# An antibody Fv against Neisseriaceae single-stranded DNA-binding protein

The starting design was an antibody Fv that sat across strands, a loop and a helix of the single-stranded DNA-binding protein from Neisseriaceae. All structures and binding effects here are model predictions, not experimental findings.

Target: MPYINKIEVMGNLAKDPELRYMPDGTPTTKITVAVAEKWTDKKTKELKEHVEWCPVLLYGRHAEVVCRYMKKGDCIQVYGKLRTRQYKDQSGNDRSVTEVIANEMQIIHTANRHTPSGNDIPQDGSLYNMM

Starting design: VH: EVQLQESGPSLVKPSQTLSLTCSVTGDSITYSWWSWIRKFPGNKLEYMGYIDFEGLTSYHPSLKSRISITRDTSKNQYYLQLNSVTTEDTATYYCASEDRYVWGAGTTVTVSS VL: DIVLTQSPATLSVTPGDSVSLSCRASQSIIELLHWYQQKSHESPRLLIKYANELLSGIPSRFSGSGSGTDFTLSINSVETEDFGMYFCQQLFQTHLTFGGGTKLEIK

Computed backbone of the complex, before any changes:
């Protein structure tokens, strides 16, 4: 029987990405993409928000690109498939995690960081980037 | 040392399917990413698509309706299939590994009646 | 699609000359640009990744610069082995594209 396992998420990086390597030397990084939904509560007139925290694994040039050019709060779109893996936590308990295994990505927005000049320090505009 | 070698027909008739094989030695195709790129007469390069270590594919949108990239991990080979070719598909076809910075030597395919 | 425009289309020089090859992107690609060399009857070879990072084993006479939309590949004191085609490639969009190339030829 044919099956479909495809997922697409777009949102903001929850933290700065860190570059790692697989045993064969392939670059890899794990990011968390915050996918927000916002609405106005009809009764209270308050802005409400729900955030889905999507773990994403990136490999190869996608891992390099994300780690070189993106930071917390920047916006990324990723495409891939879901993978659930099992592991033992620090206490020895069996755990599982479901992650997006990305094979395509697109930078949507990065904070206003211009060409490096040696004198410029990028402004951390995480509040600006969460919009 | 990773080496890639393209193989397949040098002549294909219009409307037929172009099928090429990339044979990989010195590394397993279950690691890294494996691409197909072509060079047209006149030196224009086109990135056609890739298959990653998980077997997921990504294709150039202009080719998406007629391209397929597959693999056989037991033979350490991956394949290009391009349906409904025209004379505009005449090109030199390369397989490549972006993570290893290695390209095959290329194979020239002419689409002609 | 991001269009990469390379200029000049052909550059004729004498060995020992210093040259610059231009690649201009139709929109900002930050620094996500690679430079390739393809000599006659050879497959392309990556020279510079991410605009300015020289690959191991590539002679130091090659260098890259630029960010945003304007990029330059420089060759200080061209050697006879450097003649051939040079291509830029953007990696910003998922649909990777190449420039049209610059032919570096002997005068």
């Amino acid at each position: 029987m044919p099956y479909i396992n495809k997922i697409e998420v777009m949102g903001n990086l929850a933290k700065d990405p860190e570059l790692r390597y697989m045993p064969d030397g392939t670059p890899t990084t794990k990011i968390t993409v915050a996918v927000a939904e916002k609405w106005t509560d009809k009764k209270t007139k308050e802005l409400k928000e729900h955030v889905e925290w999507c773990p994403v694994l990136l490999y190869g040039r996608h891992a390099e690109v994300v780690c070189r050019y993106m930071k917390k709060g920047d916006c990324i779109q990723v495409y891939g498939k879901l993978r659930t893996r099992q592991y033992k936590d620090q206490s020895g308990n069996d755990r599982s995690v479901t992650e997006v295994i990305a094979n395509e990505m697109q930078i949507i927005h990065t904070a206003n960081r211009h060409t490096p000049s040696g004198n410029d320090i990028p402004q951390d505009g995480s509040l600006y980037n969460m919009m | 040392e990773v080496q890639l070698q393209e193989s397949g027909p040098s002549l294909v008739k219009p409307s037929q399917t172009l099928s090429l094989t990339c044979s990989v030695t010195g590394d397993s195709i279950t690691y890294s990413w494996w691409s197909w790129i072509r060079k047209f007469p006149g030196n224009k390069l086109e990135y056609m698509g890739y298959i990653d270590f998980e077997g997921l594919t990504s294709y150039h949108p202009s080719l998406k309706s007629r391209i397929s990239i597959t693999r056989d991990t037991s033979k350490n080979q991956y394949y290009l299939q391009l349906n409904s070719v025209t004379t505009e598909d005449t090109a030199t076809y390369y397989c490549a590994s972006e993570d290893r910075y290695v390209w095959g030597a290329g194979t020239t395919v002419t689409v002609s009646s | 699609d991001i269009v990469l425009t390379q200029s000049p289309a052909t550059l004729s020089v004498t060995p020992g000359d210093s040259v610059s090859l231009s690649c201009r992107a139709s929109q900002s690609i930050i620094e996500l640009l690679h430079w390739y060399q393809q000599k006659s009857h050879e497959s392309p070879r990556l020279l510079i990744k991410y605009a300015n990072e020289l690959l191991s084993g590539i002679p130091s006479r090659f260098s890259g610069s630029g960010s945003g939309t304007d990029f330059t590949l420089s060759i200080n004191s061209v050697e006879t082995e450097d003649f051939g085609m040079y291509f830029c490639q953007q990696l910003f969009q998922t649909h990777l594209t190449f420039g049209g190339g610059t032919k570096l030829e002997i005068k």

Numbering is sequential along each chain; residues without a VH or VL label are the target's.

VH covered the strands around Y59, R83, N103 and E104, and formed salt bridges to D24 in the loop and R61 on the helix. VL lay mainly along that helix, against V65, R68 and Y69. This was the first template, the best design so far on which each step was built.

## Step 1

In VH Y31N/Y50T/D99R with VL Q93K, the main contacts involved were VH Y31 against D24 and a hydrogen bond from VH Y50 to the N103 backbone. The set was flagged as probably binding far more loosely than the template. VH N31 and VH R99 found hydrogen bonds at T26 and D24, but VH T50 made no lasting contact and the pose shifted. Threonine was probably too short to reach N103.

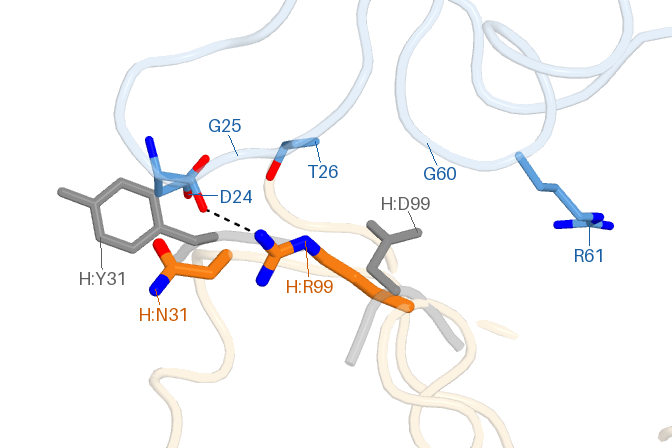
VH D99R and Y31N near D24 and T26, with old side chains gray, new ones orange and target residues blue. Throughout, dashed lines are the polar contacts of just the one model drawn; only those that persist from model to model count as bonds in the text.

## Step 2

VH Y50N/D99M with VL Y50F replaced a peripheral aspartate and two tyrosines, hydrogen-bonded to N103 and E64 respectively. In the model, this appeared to impair binding. VH M99 lay against T26 and P27, and VL F50 kept its packing, but both hydrogen bonds were gone, a plausible cause.

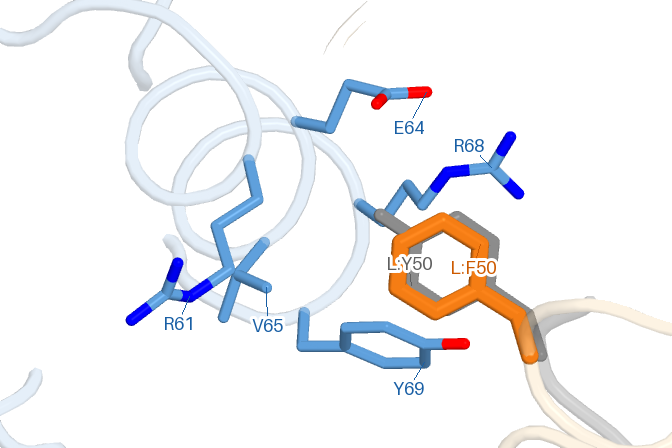
VL Y50F beside E64, V65, R68 and Y69.

## Step 3

VH D99Y with VL E31K/F92V changed the same aspartate, a glutamate against Y69 and a phenylalanine against I107. This binder was a weaker predicted hit than the template. VH Y99 engaged G25 through P27, but VL V92 lost I107 and a backbone bond to Q106. The pose moved and the D24 salt bridge broke, which may have outweighed the new packing.

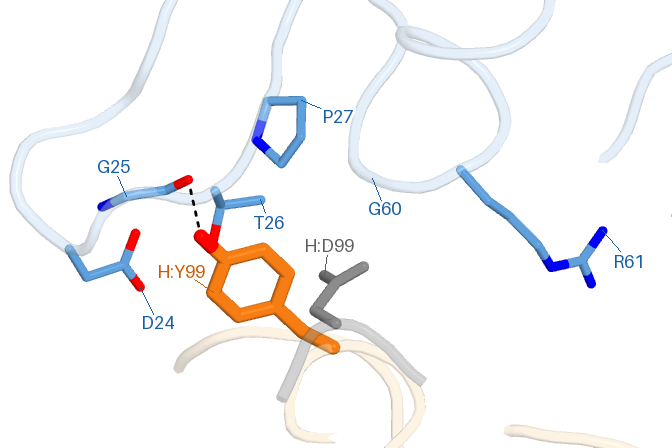
VH D99Y with G25, T26 and P27.

## Step 4

VH S32L/E54I/S58R/R100S altered three polar contacts: VH E54 paired with K81 and R83, VH S58 with E104, and VH R100 with D24. The prediction flagged much looser binding. No reliable pose emerged, so new contacts could not be read; removing salt bridges at two sites was a likely contributor.

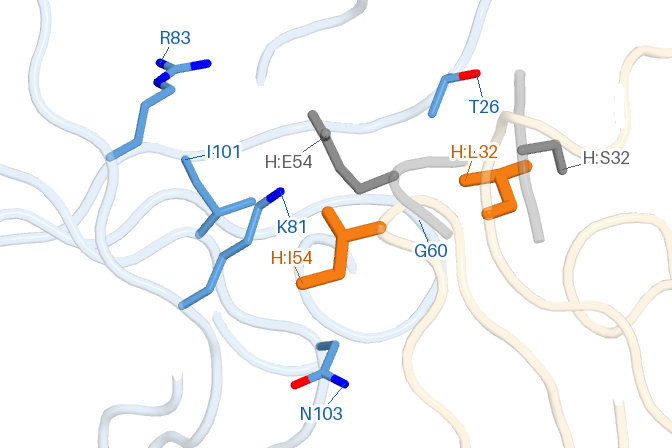
VH E54I and S32L with T26, K81 and R83.

## Step 5

VH W33L/D52N replaced a tryptophan resting on H62 and N103 and an aspartate that only grazed N103. The pair appeared to improve predicted binding and became the template. VH L33 settled against R61, while VH N52 hydrogen-bonded to N103. The smaller hydrophobe may have fitted better, or the neutral amide may have been easier to bury than a charge.

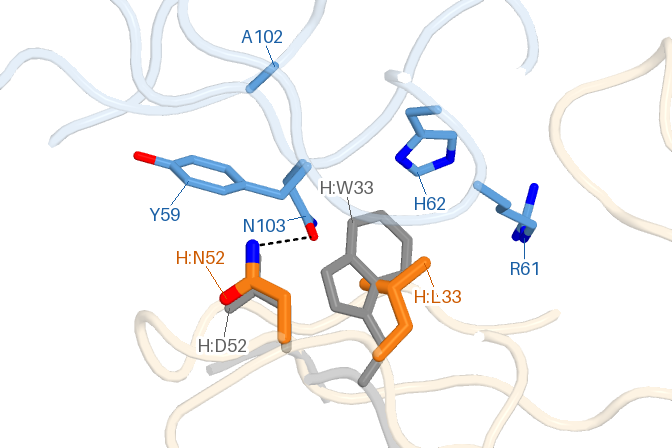
VH W33L/D52N among R61, H62 and N103.

## Step 6

VH S58Y/E98V with VL E53D changed the partners of E104, R61 and R68, respectively. The resulting binder was a far weaker computed hit, with no dependable pose. Valine cannot pair with arginine and aspartate has less reach than glutamate, so lost charge pairing was one possible explanation.

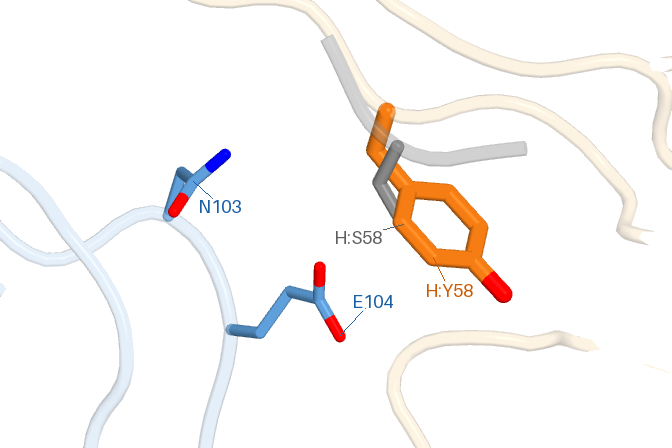
VH S58Y beside N103 and E104.

## Step 7

VH R100K with VL E31K put lysines at the D24 salt bridge and the Y69 contact. Predicted binding was probably indistinguishable from that of the template, which was retained. Both contacts survived, suggesting that either cation could serve D24 and that packing against Y69 tolerated either charge.

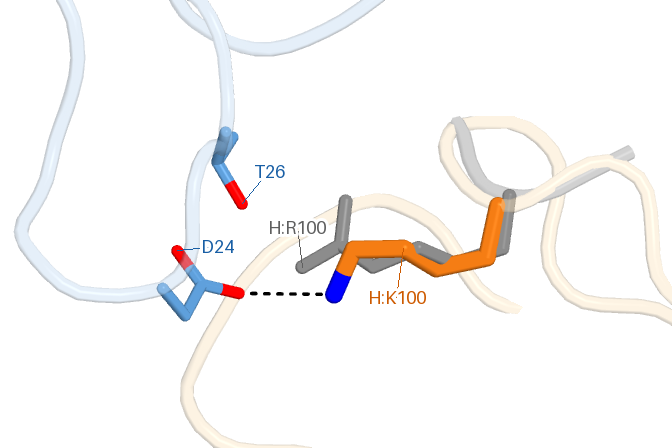
VH R100K near D24 and T26.

## Step 8

VH F53P with VL F92V/Q93T removed rings lying against Y59 and I107, plus a glutamine brushing Q106. Modelled binding appeared to improve, and all three mutations were carried forward. VH P53 touched both M22 and Y59, and VH E54 gained a hydrogen bond to Y59, while the new VL residues made little contact. Proline may have seated its loop more snugly, though its effect was not isolated.

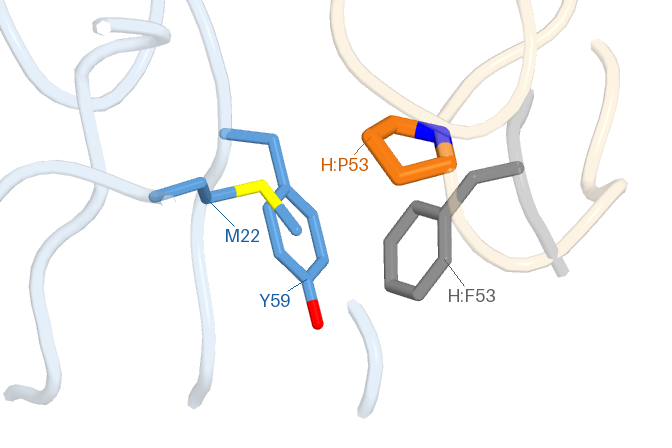
VH F53P with M22 and Y59.

## Step 9

VH I29V/R100K with VL E31K/L32A revisited the two lysines, trimmed VL L32, which lay against V65 and Y69, and shortened the noncontacting VH I29. This binder was a stronger predicted hit and became the template. VH K100 added packing on D24, VL K31 made a backbone hydrogen bond to Y69, and VL A32 hardly reached it. Since the lysines had been neutral in step 7, the gain probably involved the smaller side chains or the changed template.

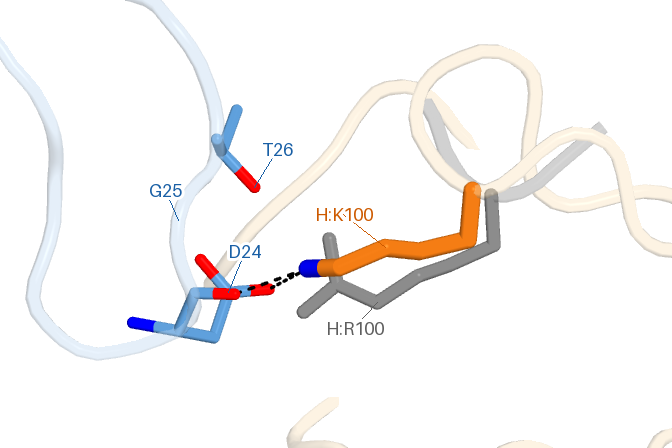
VH R100K beside D24, G25 and T26.

## Step 10

VH L33F/S58N changed the leucine now spanning Y59, G60 and R61, and the serine bonded to E104. The pair was flagged as probably binding far more loosely. VH F33 traded R61 for H62, VH N58 lost the E104 bond, and VH N52 let go of the A102 backbone. The ring may have crowded its neighbours.

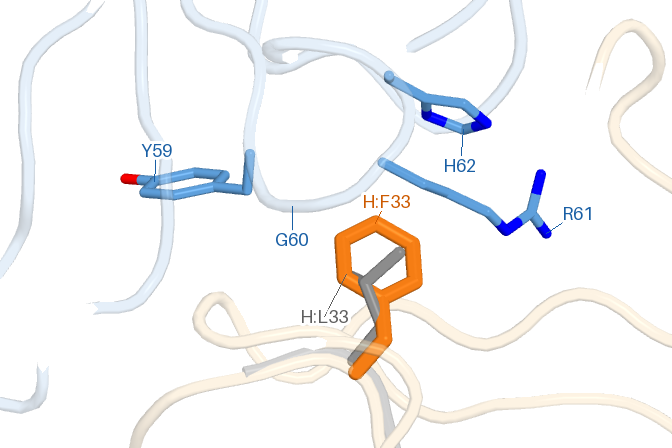
VH L33F beside Y59 through H62.

## Step 11

VH S58K came with VL A32W/L91V/T94W. The serine had bonded to E104, VL L91 touched R61, and VL T94 hydrogen-bonded to R61, H62 and M105. The set appeared to impair computed binding severely. VH K58 formed a salt bridge to E104 and the tryptophans reached M130 and M131, but these gains apparently could not replace the threonine's polar network and other lost contacts.

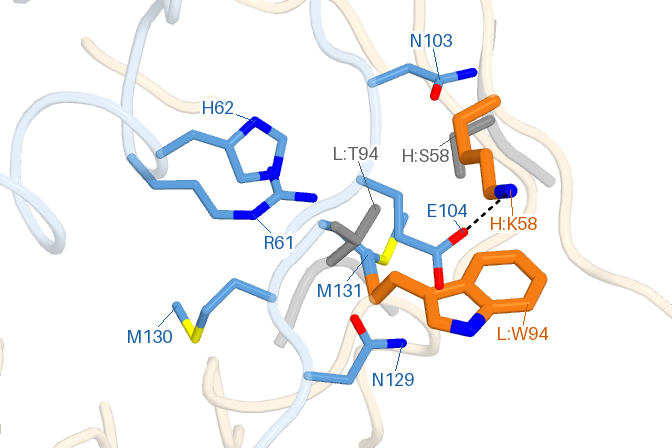
VL T94W and VH S58K with H62, E104 and M131.

## Step 12

VH L33T/E54F replaced the leucine over Y59 through R61 and the glutamate bonded to Y59 and R83. This binder was predicted to be a far weaker hit. VH T33 had no stable contact, and VH F54 packed without either polar bond. Lost hydrophobic contact and an unpaired R83 could both have mattered.

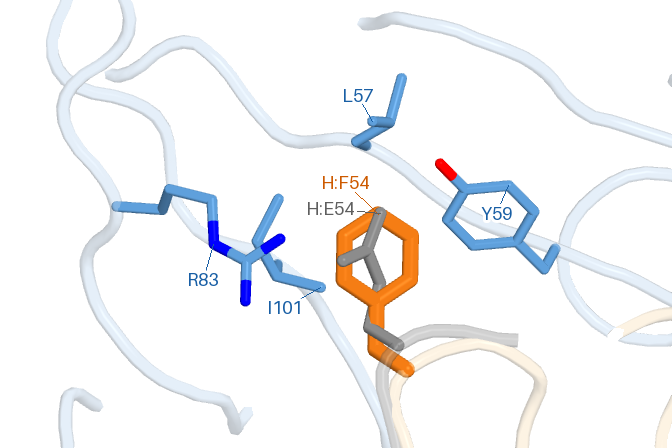
VH E54F among Y59, R83 and I101.

## Step 13

VH T57H with VL K31V changed residues whose backbones bonded to N103 and Y69. The model flagged probably looser binding. VH H57 kept its bond, whereas VL V31 kept only packing. VL contacts with R61 and H62 also went, suggesting a disturbance along the helix.

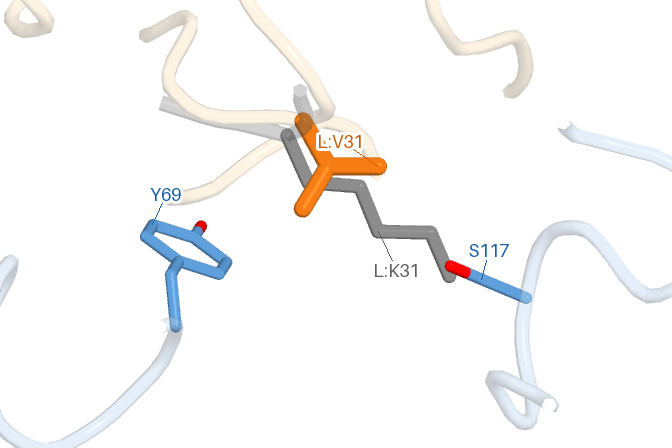
VL K31V with Y69 and S117.

## Step 14

VH S32N/D99T with VL L91V/L96V altered a serine at T26, an aspartate bonded to the R61 backbone and two leucines against R61. This appeared to leave predicted binding about the same, and the template stayed. Both valines still touched R61. VH N32 gained a hydrogen bond to D24 while VH T99 lost the one to R61, perhaps an even trade.

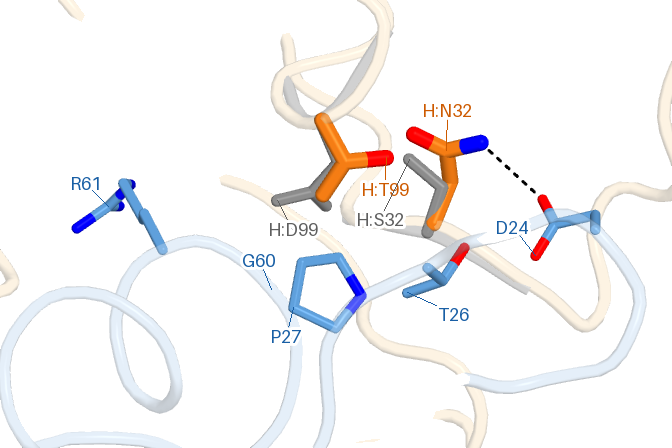
VH D99T and S32N near D24, P27 and R61.

## Step 15

VL S28L/Y50W enlarged a marginal serine and the tyrosine lying on E64, R68 and Y69. The binder was a comparable predicted hit and was not adopted. VL L28 reached P116, and VL W50 added V65 and a hydrogen bond to E64. The contacts did not explain why this brought no gain.

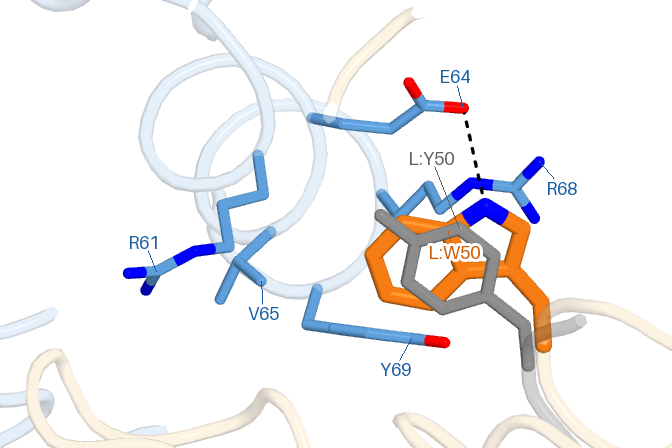
VL Y50W beside E64, V65, R68 and Y69.

## Step 16

VH L33W/D99G with VL I30L/T94E changed three residues touching R61, plus the isoleucine against Y69, I121 and L127. The set was flagged as probably binding much more loosely. VH W33 extended to H62, VH G99 lost contact, VL L30 retained only Y69, and VL E94 lacked the R61 bond. Several losses probably added up.

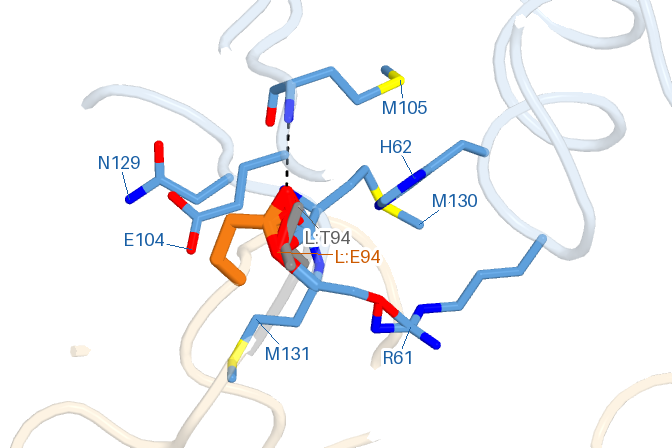
VL T94E with R61, H62, E104 and M105.

## The final design and what the target wants

The best design came from step 9 and was predicted to bind far better than the start. It carried VH I29V/W33L/D52N/F53P/R100K and VL E31K/L32A/F92V/Q93T.

Final design: VH: EVQLQESGPSLVKPSQTLSLTCSVTGDSVTYSLWSWIRKFPGNKLEYMGYINPEGLTSYHPSLKSRISITRDTSKNQYYLQLNSVTTEDTATYYCASEDKYVWGAGTTVTVSS VL: DIVLTQSPATLSVTPGDSVSLSCRASQSIIKALHWYQQKSHESPRLLIKYANELLSGIPSRFSGSGSGTDFTLSINSVETEDFGMYFCQQLVTTHLTFGGGTKLEIK

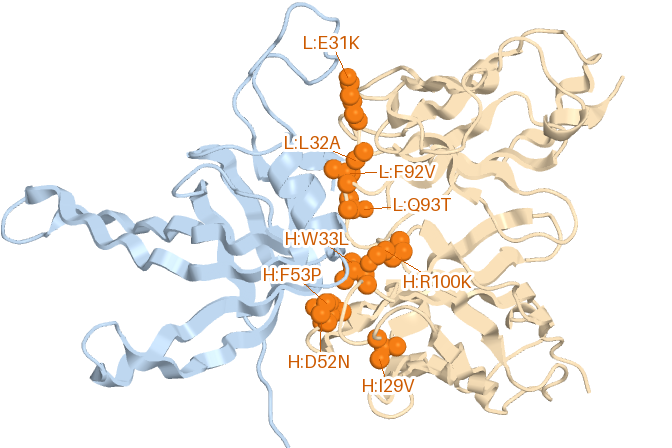
The final complex, with the target pale blue, the binder pale orange and mutated side chains as orange spheres.

No mutation was tested alone, so individual preferences remain inferences. The predictions favored matched charges: acids at VH 54, VH 98 and VL 53 for R83, R61 and R68, and a cation at VH 100 for D24. Around N103, E104 and H62, they favored hydrogen bonds from VH Y50, VH N52, VH S58 and VL T94. For packing, they favored leucine at VH 33, proline at VH 53, and an aromatic able to hydrogen-bond at VL 50, with VL I30, K31 and A32 beside Y69.

They argued against removing those salt bridges, shortening VH Y50, or putting an aromatic or threonine at VH 33. Every set that replaced VH S58 or VL T94 fared far worse, and extra bulk did not appear to repay the loss of well-placed polar contacts.